# Design review: an antibody Fv against a HicA family toxin

The target is a type II toxin-antitoxin system HicA family toxin from Actinomycetes.

Target sequence: MVSEQSSRKVAKLLREAGWVPAADFVGSHRKWVSPQGRMMSIPEGHRMISPGVVRKIVKAIEENADDDI

Starting Fv, numbered sequentially along each chain: VH: QVQLQQSGPGLVKPSQTLSLTCGISGDSVTNTSSLWNWLRQSPSRGLEWLGRTYYDSKWQNDYAVSMKSRITINPDTSRNQFSLQLNSVTPEDTAVYYCARISTKIKSSNNKDLAVWGRGTLVTVSS VL: QSVLTQPPSASGTPGQRVTISCSGSSSNKLNNLFNWYQQVPGKPPKLLIYYNNKRPSGVSDRFSGSKSGTSASLAISGLQSEDEADYYCEAIEVNTAERVFGGGTKLTVL

Predicted complex (target, then binder):
Amino acid sequence: MVSEQSSRKVAKLLREAGWVPAADFVGSHRKWVSPQGRMMSIPEGHRMISPGVVRKIVKAIEENADDDI
Amino acid sequence: QVQLQQSGPGLVKPSQTLSLTCGISGDSVTNTSSLWNWLRQSPSRGLEWLGRTYYDSKWQNDYAVSMKSRITINPDTSRNQFSLQLNSVTPEDTAVYYCARISTKIKSSNNKDLAVWGRGTLVTVSS
Amino acid sequence: QSVLTQPPSASGTPGQRVTISCSGSSSNKLNNLFNWYQQVPGKPPKLLIYYNNKRPSGVSDRFSGSKSGTSASLAISGLQSEDEADYYCEAIEVNTAERVFGGGTKLTVL
């Protein structure tokens, strides 16, 4: 189960997964780019990020992870 | 293993539309872990990325800023392929065109398929 | 100005180590996760190095990559005649998610 998360925690997860934010905000949102060129617009200007958006971000991060153990 | 089969005409007249298709085997165009890209290469401009399509909750498209007004990339789920349309071509659009699949998922035992390119299609724009 | 700059040519003799540089302009424009491609004439580019220093399965450990800030380097040790090819670096422009390539380096094995 995935709950809402602070924008600071979400940004940390993205950075740790190799995503890089665009230079500028567009309104309350900023684009982040994955190591492979996938883009997501993140409502980073909000204090909390909804469970639906958090779920999408976690899924994208997991798709980039090395899962060979 | 993933393979890409390119098709389309090699000669296009100026002002017409360049249309190419990339068939996919060993993967699905709807695979959420795959980015479907078009690129081109010419002696004067080198390698250029043109755009991509991919499925993430809905179909997403990103296009190079320089091409944005003339380019369309579409998936075809029923035929398991994706296409490139470039409108209003000029001789400067003459190049070898490539489709490429970029994986967003990394597995150390199968990371040869991270970037798979088609063989390329030479498209000449000439009257 | 130029986004990714590579020397147009490089050369070495069999057995030597050769490096190819790739210089970016600003870290705020590129993601500084460099990929390297090898292109043999008449064939499409083939991925050699991804995420600065990782090798896909099947790529010889004679190929290695590194990054320093906004610049990257490809090293080829134990140079062989089949290494004669064009080499391209690549990174992603952060604001547009465009893939950006260097101009390429033609490696000649003497």
């Amino acid at each position: 189960m995935v709950s809402e998360q602070s924008s600071r925690k979400v940004a940390k997860l993205l950075r740790e997964a190799g995503w890089v934010p665009a230079a500028d905000f567009v309104g309350s949102h900023r684009k982040w780019v994955s190591p492979q060129g996938r883009m997501m617009s993140i409502p980073e200007g909000h204090r909390m990020i909804s469970p639906g958006v958090v779920r999408k971000i976690v899924k994208a991060i997991e798709e980039n992870a090395d899962d060979d153990i | 293993q993933v393979q890409l089969q390119q098709s389309g005409p090699g000669l296009v007249k100026p002002s017409q539309t360049l249309s190419l298709t990339c068939g996919i085997s060993g993967d699905s165009v709807t695979n959420t872990s795959s980015l479907w890209n078009w690129l081109r290469q010419s002696p004067s401009r080198g390698l250029e990325w043109l755009g991509r399509t991919y499925y993430d909750s809905k179909w997403q498209n990103d296009y190079a800023v320089s091409m944005k007004s003339r380019i369309t990339i579409n998936p075809d789920t029923s035929r398991n392929q994706f296409s490139l349309q470039l409108n209003s071509v000029t001789p400067e659009d003459t190049a070898v065109y490539y489709c490429a699949r970029i994986s967003t998922k990394i597995k150390s035992s199968n990371n040869k398929d991270l970037a798979v390119w088609g063989r390329g299609t030479l498209v000449t724009v000439s009257s | 100005q130029s986004v990714l700059t590579q020397p147009p040519s490089a050369s070495g003799t069999p057995g030597q180590r050769v490096t190819i540089s790739c210089s970016g302009s600003s870290s705020n424009k590129l993601n500084n996760l460099f990929n390297w491609y090898q292109q043999v004439p008449g064939k499409p580019p083939k991925l050699l190095i991804y995420y600065n220093n990782k090798r896909p399965s099947g790529v010889s450990d004679r190929f290695s990559g590194s990054k320093s800030g906004t610049s990257a380097s490809l090293a080829i040790s134990g140079l062989q005649s089949e290494d004669e090819a064009d080499y391209y670096c690549e990174a992603i422009e952060v604001n547009t998610a465009e893939r950006v390539f260097g101009g390429g380096t033609k490696l000649t094995v003497l």

All structures and binding effects here are computed, not measured, and may be mistaken.

## 1. Heavy S57N, light N31E

With heavy S57N and light N31E, predicted binding is much weaker, so the starting design remains the baseline. Heavy position 57 only grazes target Lys56 as either residue. Light Glu31 stays marginally near target Val20 and loses a faint contact with target Pro35. A charge may be unwelcome beside these nonpolar residues, but such slight contacts hardly explain the drop.

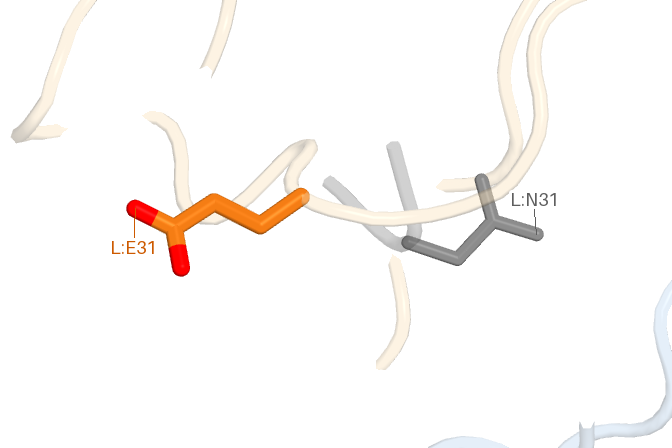
Light N31E, with the old binder laid onto the new pose, the old side chain gray and the new one orange; target residues, otherwise blue, are too distant to be drawn. The close-ups each come from a single predicted structure, whose polar contacts are dashed; the text counts only contacts that most of the models share.

## 2. Heavy K105R, S108F

Heavy K105R and S108F leave computed binding about level, and neither is kept. Heavy Lys105 rests against target Glu63 and shares a backbone hydrogen bond with it; arginine bonds to the target Glu62 backbone instead. Heavy position 108 makes no lasting contact either way. Elsewhere, small gains may offset the lost salt bridge between heavy Asp56 and target Arg38.

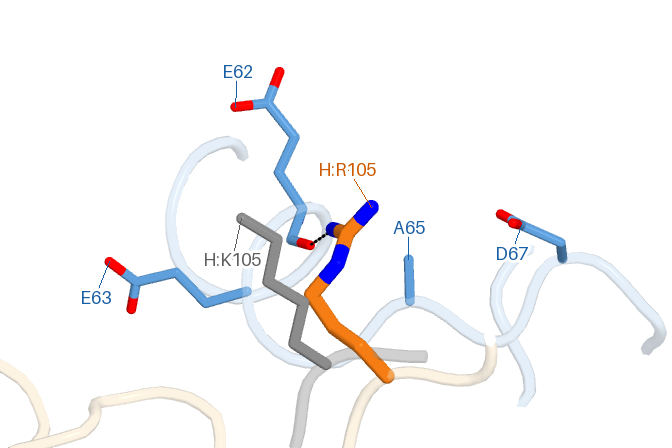
Heavy K105R with target Glu62, Glu63, Ala65 and Asp67.

## 3. Heavy S103Y, light A97L

The mutant carrying heavy S103Y and light A97L is far inferior by the score and is dropped. In the baseline, heavy Ser103 skims target Gln36, and light Ala97 fits against target Val33 and Met39. Both replacements are bulkier, so crowding is plausible, but the mutant cannot be placed reliably on the target.

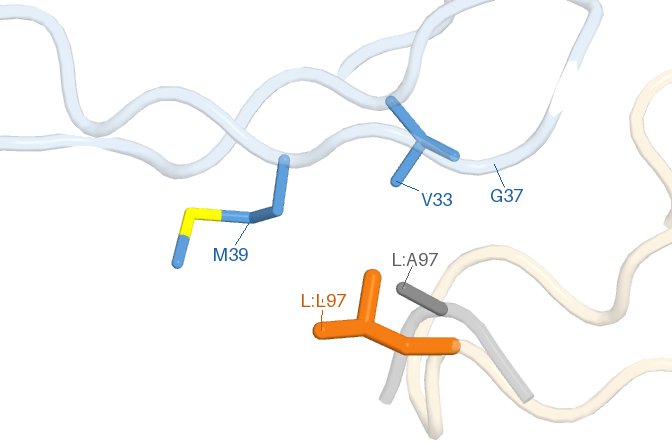
Light A97L with target Val33, Gly37 and Met39.

## 4. Heavy Y54S, K107T, light P56I

Predicted affinity increases with heavy Y54S, heavy K107T and light P56I, and all three enter the baseline. Heavy Ser54 gives up the tyrosine's packing against target Arg38 and its bond to the target Met39 backbone. Heavy Thr107 meets target Asp67 as lysine did, and light position 56 stays out of contact.

New hydrogen bonds link the backbones of heavy Thr32 and Ile106 to target Arg38 and Ala65, respectively. Removing the ring may let the loops settle differently, though no edit can be credited alone.

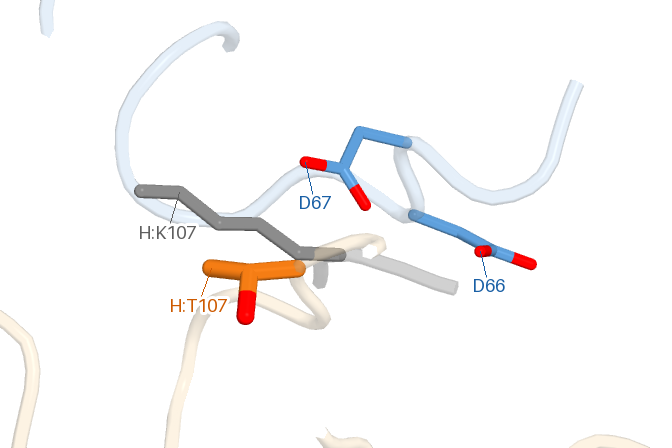
Heavy K107T with target Asp66 and Asp67.

## 5. Heavy S33T, L114Y

Heavy S33T and L114Y have a positive predicted effect and are carried forward. Two glancing contacts become real packing: heavy Thr33, with its extra methyl, lies against target Glu63, and heavy Tyr114 reaches target Gln36. Heavy Thr104 also gains packing and a backbone hydrogen bond with that glutamine, while heavy Ile102 and light Tyr51 stop packing against it. Together, the larger side chains probably fill the interface better.

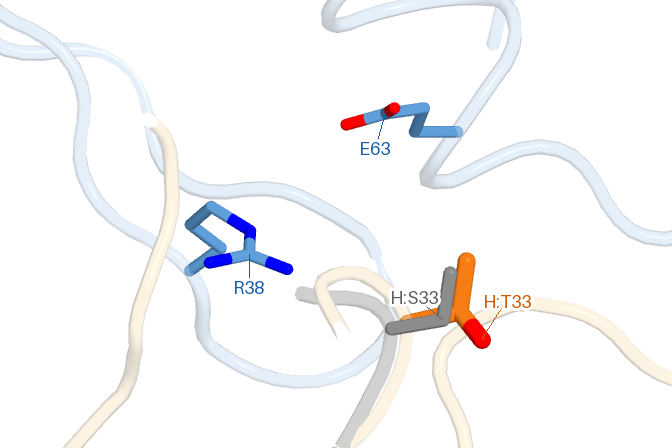
Heavy S33T with target Arg38 and Glu63.

## 6. Heavy K105R, I106V, light I56P

Predicted affinity is essentially unchanged by heavy K105R, heavy I106V and light I56P, so the baseline stands. Heavy Arg105 trades a bond to the target Glu62 backbone for contacts with target Glu63, Ala65 and Asp66. Heavy Val106 preserves isoleucine's hold on target Asp66 and adds a backbone bond to target Asp67. These conservative swaps appear tolerated, and light position 56, still out of contact, seems to matter little.

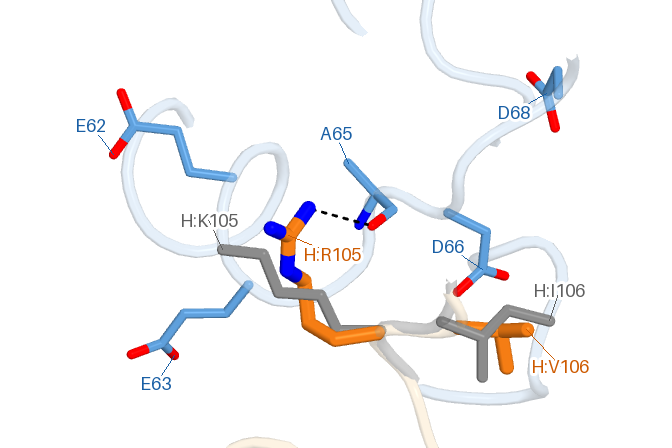
Heavy K105R and I106V with target Glu62, Glu63, Ala65, Asp66 and Asp68.

## 7. Heavy T33Y, L35T

Computed binding goes down sharply with heavy T33Y and L35T, and both are discarded. Heavy Tyr33 still lies against target Glu63, but heavy Thr35 loses leucine's packing with target Gln36 and Gly37. Heavy Thr104 also lets go of target Gln36. The shorter, more polar threonine is the likelier cause, although the bulky tyrosine could contribute.

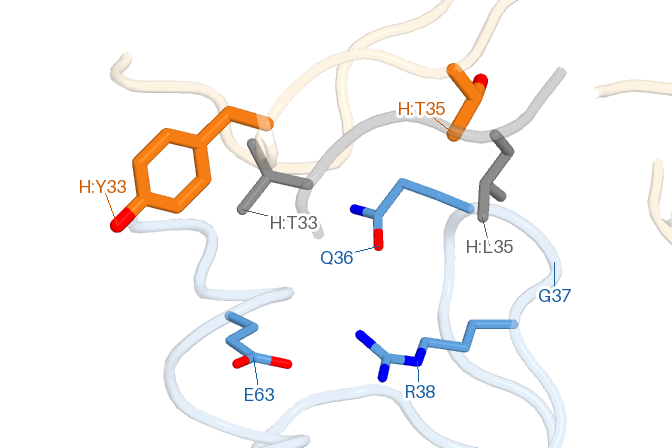
Heavy T33Y and L35T with target Gln36, Gly37, Arg38 and Glu63.

## 8. Light Y51W, K54L, N95S

Light Y51W, K54L and N95S make predicted binding much weaker, and the baseline holds. Light Trp51 still packs but lacks tyrosine's hydrogen bonds to target Gln36 and Asp66. Light Leu54 loses lysine's contact with target Asp68, and the shorter light Ser95 misses asparagine's bond to the target Ala23 backbone. Each edit removes a polar group's contact, so the cost may be shared.

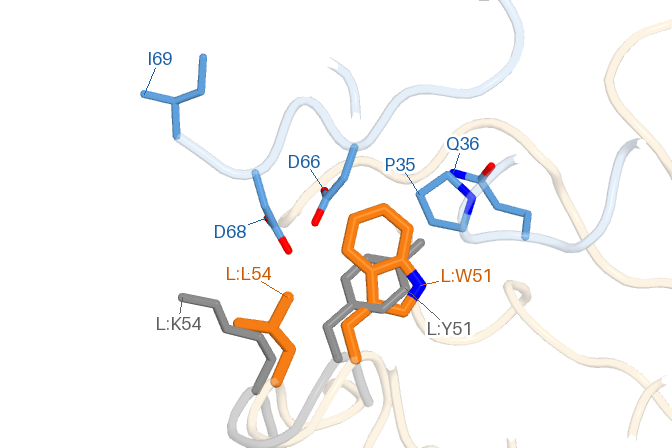
Light Y51W and K54L with target Pro35, Gln36, Asp66, Asp68 and Ile69.

## 9. Heavy D56R, S108P, light V94L

The predicted effect of heavy D56R, heavy S108P and light V94L is strongly negative, and none is retained. Heavy Arg56 turns a like-charge approach to target Glu63 into a salt bridge. However, heavy Pro108, which has no backbone NH, loses serine's backbone bond to target Asp67. Light Leu94 covers only target Val20, where valine also covers target Pro21 and Val33. These losses may outweigh the improved charge pairing.

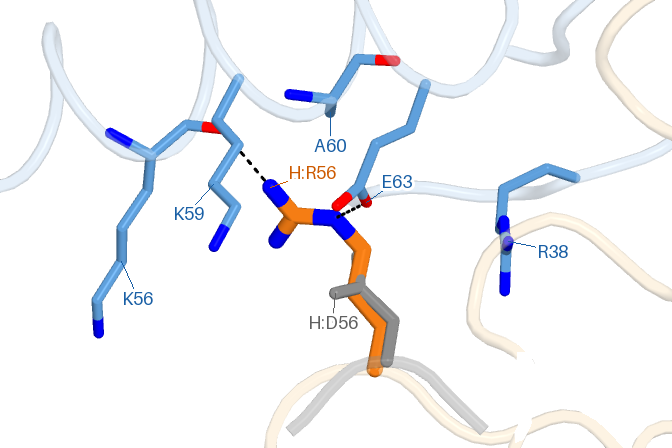
Heavy D56R with target Arg38, Lys56, Lys59, Ala60 and Glu63.

## 10. Light K29Y, I92R

Predicted affinity decreases steeply with light K29Y and I92R, which are set aside. Light Lys29 bonds to the target Pro21 backbone, and light Ile92 sits against target Gln36. Neither replacement holds a contact, the Fv shifts on the target, and light Tyr50 separates from target Asp68. A long, charged arginine may fit poorly in isoleucine's place, but its effect is not isolated.

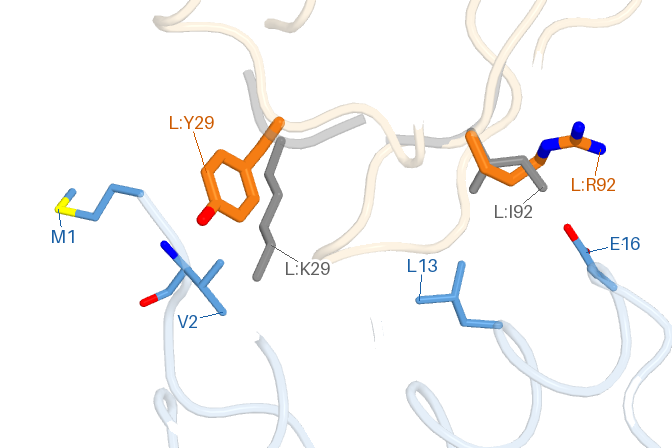
Light I92R and K29Y, with the old binder laid onto the new pose, and target Met1, Val2, Leu13 and Glu16.

## 11. Heavy R52K, light V94L, R99K

Combining heavy R52K with light V94L and R99K gives a mutant far inferior by the score, leaving the baseline in place. Heavy Lys52 keeps the bond to the target Gly37 backbone, but light Lys99 loses the one to the target Gln36 backbone, perhaps lacking arginine's reach. Light Leu94 gains a backbone bond to target Ala23 yet again leaves target Pro21 and Val33. Preserving charge and hydrophobicity seems insufficient when shape changes.

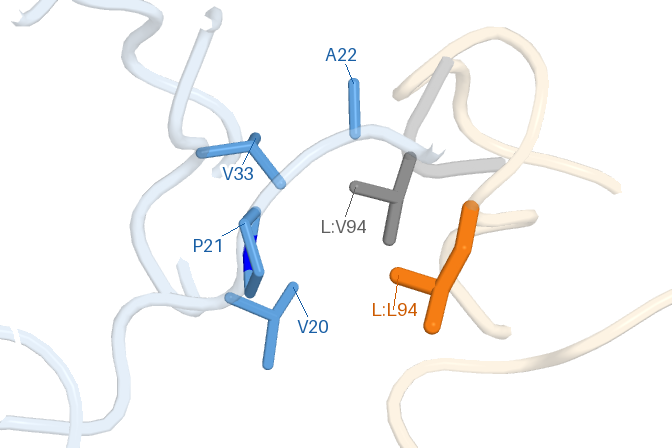
Light V94L with target Val20, Pro21, Ala22 and Val33.

## 12. Heavy L35Q, I102L, light K54R

With heavy L35Q, heavy I102L and light K54R, computed binding goes far down, and the edits are dropped. Heavy Gln35 only brushes target Gln36 and Gly37, where leucine packs, and heavy Leu102 loses a faint contact with target Gln36. Light Arg54 adds a bond to the target Asp68 backbone. Since glutamine is long enough, heavy position 35 may need leucine's nonpolar branching.

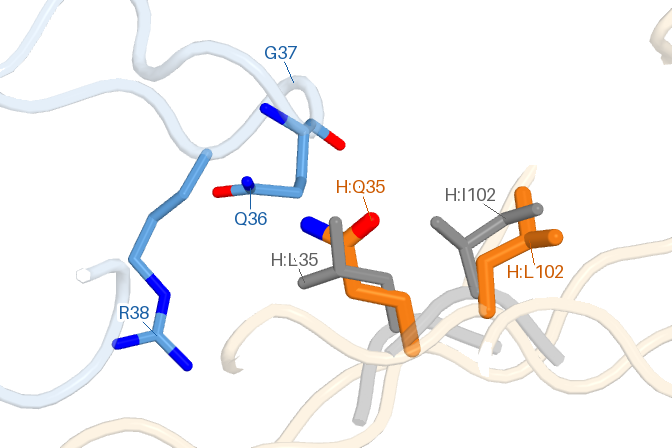
Heavy L35Q and I102L with target Gln36, Gly37 and Arg38.

## 13. Heavy T33S, S54Y, Y114L

The reversions heavy T33S, S54Y and Y114L make predicted binding weaker and are not adopted. Heavy Tyr54 regains target Arg38 and Met39, and the salt bridge from heavy Asp56 to target Arg38 returns. Meanwhile, heavy Ser33 and Leu114 surrender the packing against target Glu63 and Gln36, respectively. The restored contacts apparently count for less than those lost.

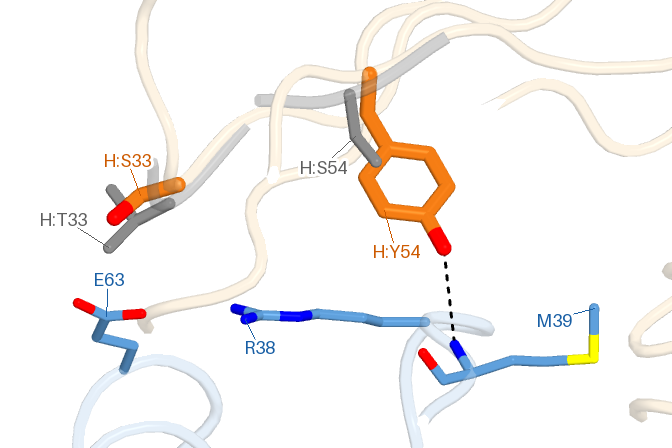
Heavy S54Y and T33S with target Arg38, Met39 and Glu63.

## 14. Heavy L35N, I106S, light Y50E

Heavy L35N, heavy I106S and light Y50E have a large negative predicted effect, so the baseline is unchanged. Heavy Asn35 scarcely reaches target Gln36, making it the third polar replacement to lose leucine's packing. Heavy Ser106 loses both packing and a backbone bond with target Asp66. Light Glu50 gives up tyrosine's contacts with target Asp68 and brings a negative charge near target Asp66, probably adding repulsion.

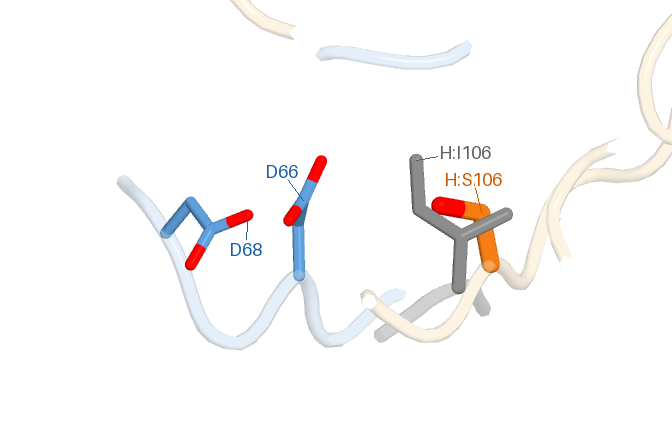
Heavy I106S with target Asp66 and Asp68.

## 15. Heavy T32V, S108K, light Y50F

The mutant with heavy T32V, heavy S108K and light Y50F is superior by the score and becomes the baseline. Heavy Val32 keeps its backbone bond to target Arg38 and packs against target Glu63 instead of hydrogen bonding to it. Heavy Lys108 and light Phe50 lose bonds to target Asp67 and Asp68, respectively, while heavy Ile106 gains target Ile69. Nonpolar packing and a positive charge near the acidic tail may help, but the contacts do not single out a cause.

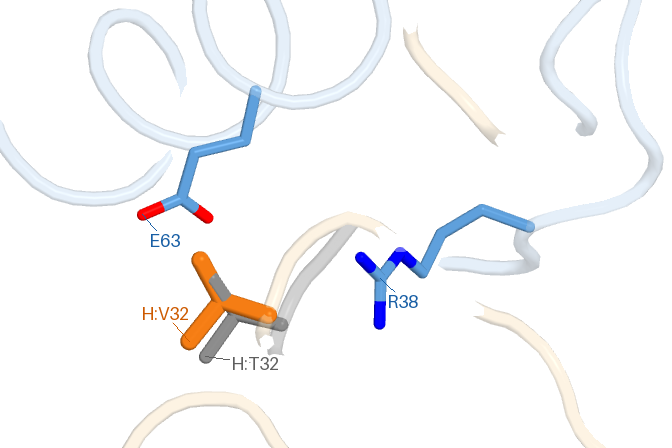
Heavy T32V with target Arg38 and Glu63.

## The resulting design and what the target wants

Mutant 15 is the best design, with much stronger predicted binding than the start and a confidently modelled interface. It carries heavy T32V, S33T, Y54S, K107T, S108K and L114Y, plus light Y50F and P56I.

Final sequences: VH: QVQLQQSGPGLVKPSQTLSLTCGISGDSVTNVTSLWNWLRQSPSRGLEWLGRTSYDSKWQNDYAVSMKSRITINPDTSRNQFSLQLNSVTPEDTAVYYCARISTKITKSNNKDYAVWGRGTLVTVSS VL: QSVLTQPPSASGTPGQRVTISCSGSSSNKLNNLFNWYQQVPGKPPKLLIFYNNKRISGVSDRFSGSKSGTSASLAISGLQSEDEADYYCEAIEVNTAERVFGGGTKLTVL

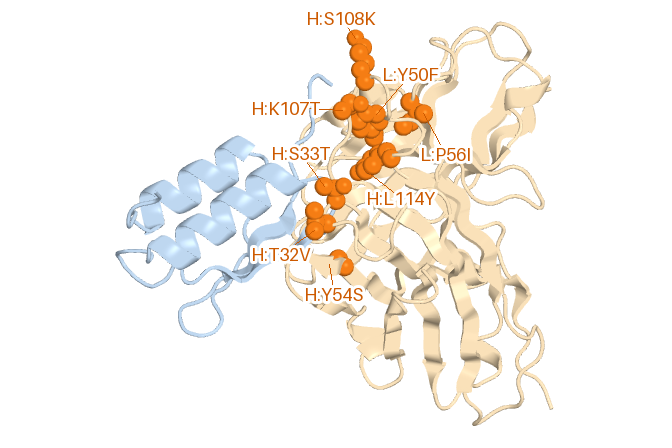
The whole final complex, with the target pale blue, the binder pale orange and side chains that differ from the start as orange spheres.

The predictions favor a close fit around target Pro35 to Met39, though edits made in groups leave each preference an inference. Nonpolar heavy Leu35, light Leu33 and small light Ala97 provide packing. Heavy Arg52 and light Arg99 bond to the target backbone, and light Tyr51 offers both a ring and a hydroxyl. Alongside, compact light Val94 suits target Val20, Pro21 and Val33, flanked by hydrogen bonds from light Lys29 and Asn95.

Along the acidic stretch from target Glu62 to Ile69, the predictions favor small branched residues at heavy 32, 33 and 104, lysine or arginine at heavy 105, and isoleucine or valine at heavy 106. Heavy Ser54 and Tyr114 belong to favored combinations.

They disfavor polar replacements for heavy Leu35, leucine at light 94, extra bulk at light 97 and heavy 103 together, arginine at light 92 and an acid at light 50. A new salt bridge is not expected to pay if the surrounding packing and backbone hydrogen bonds are lost.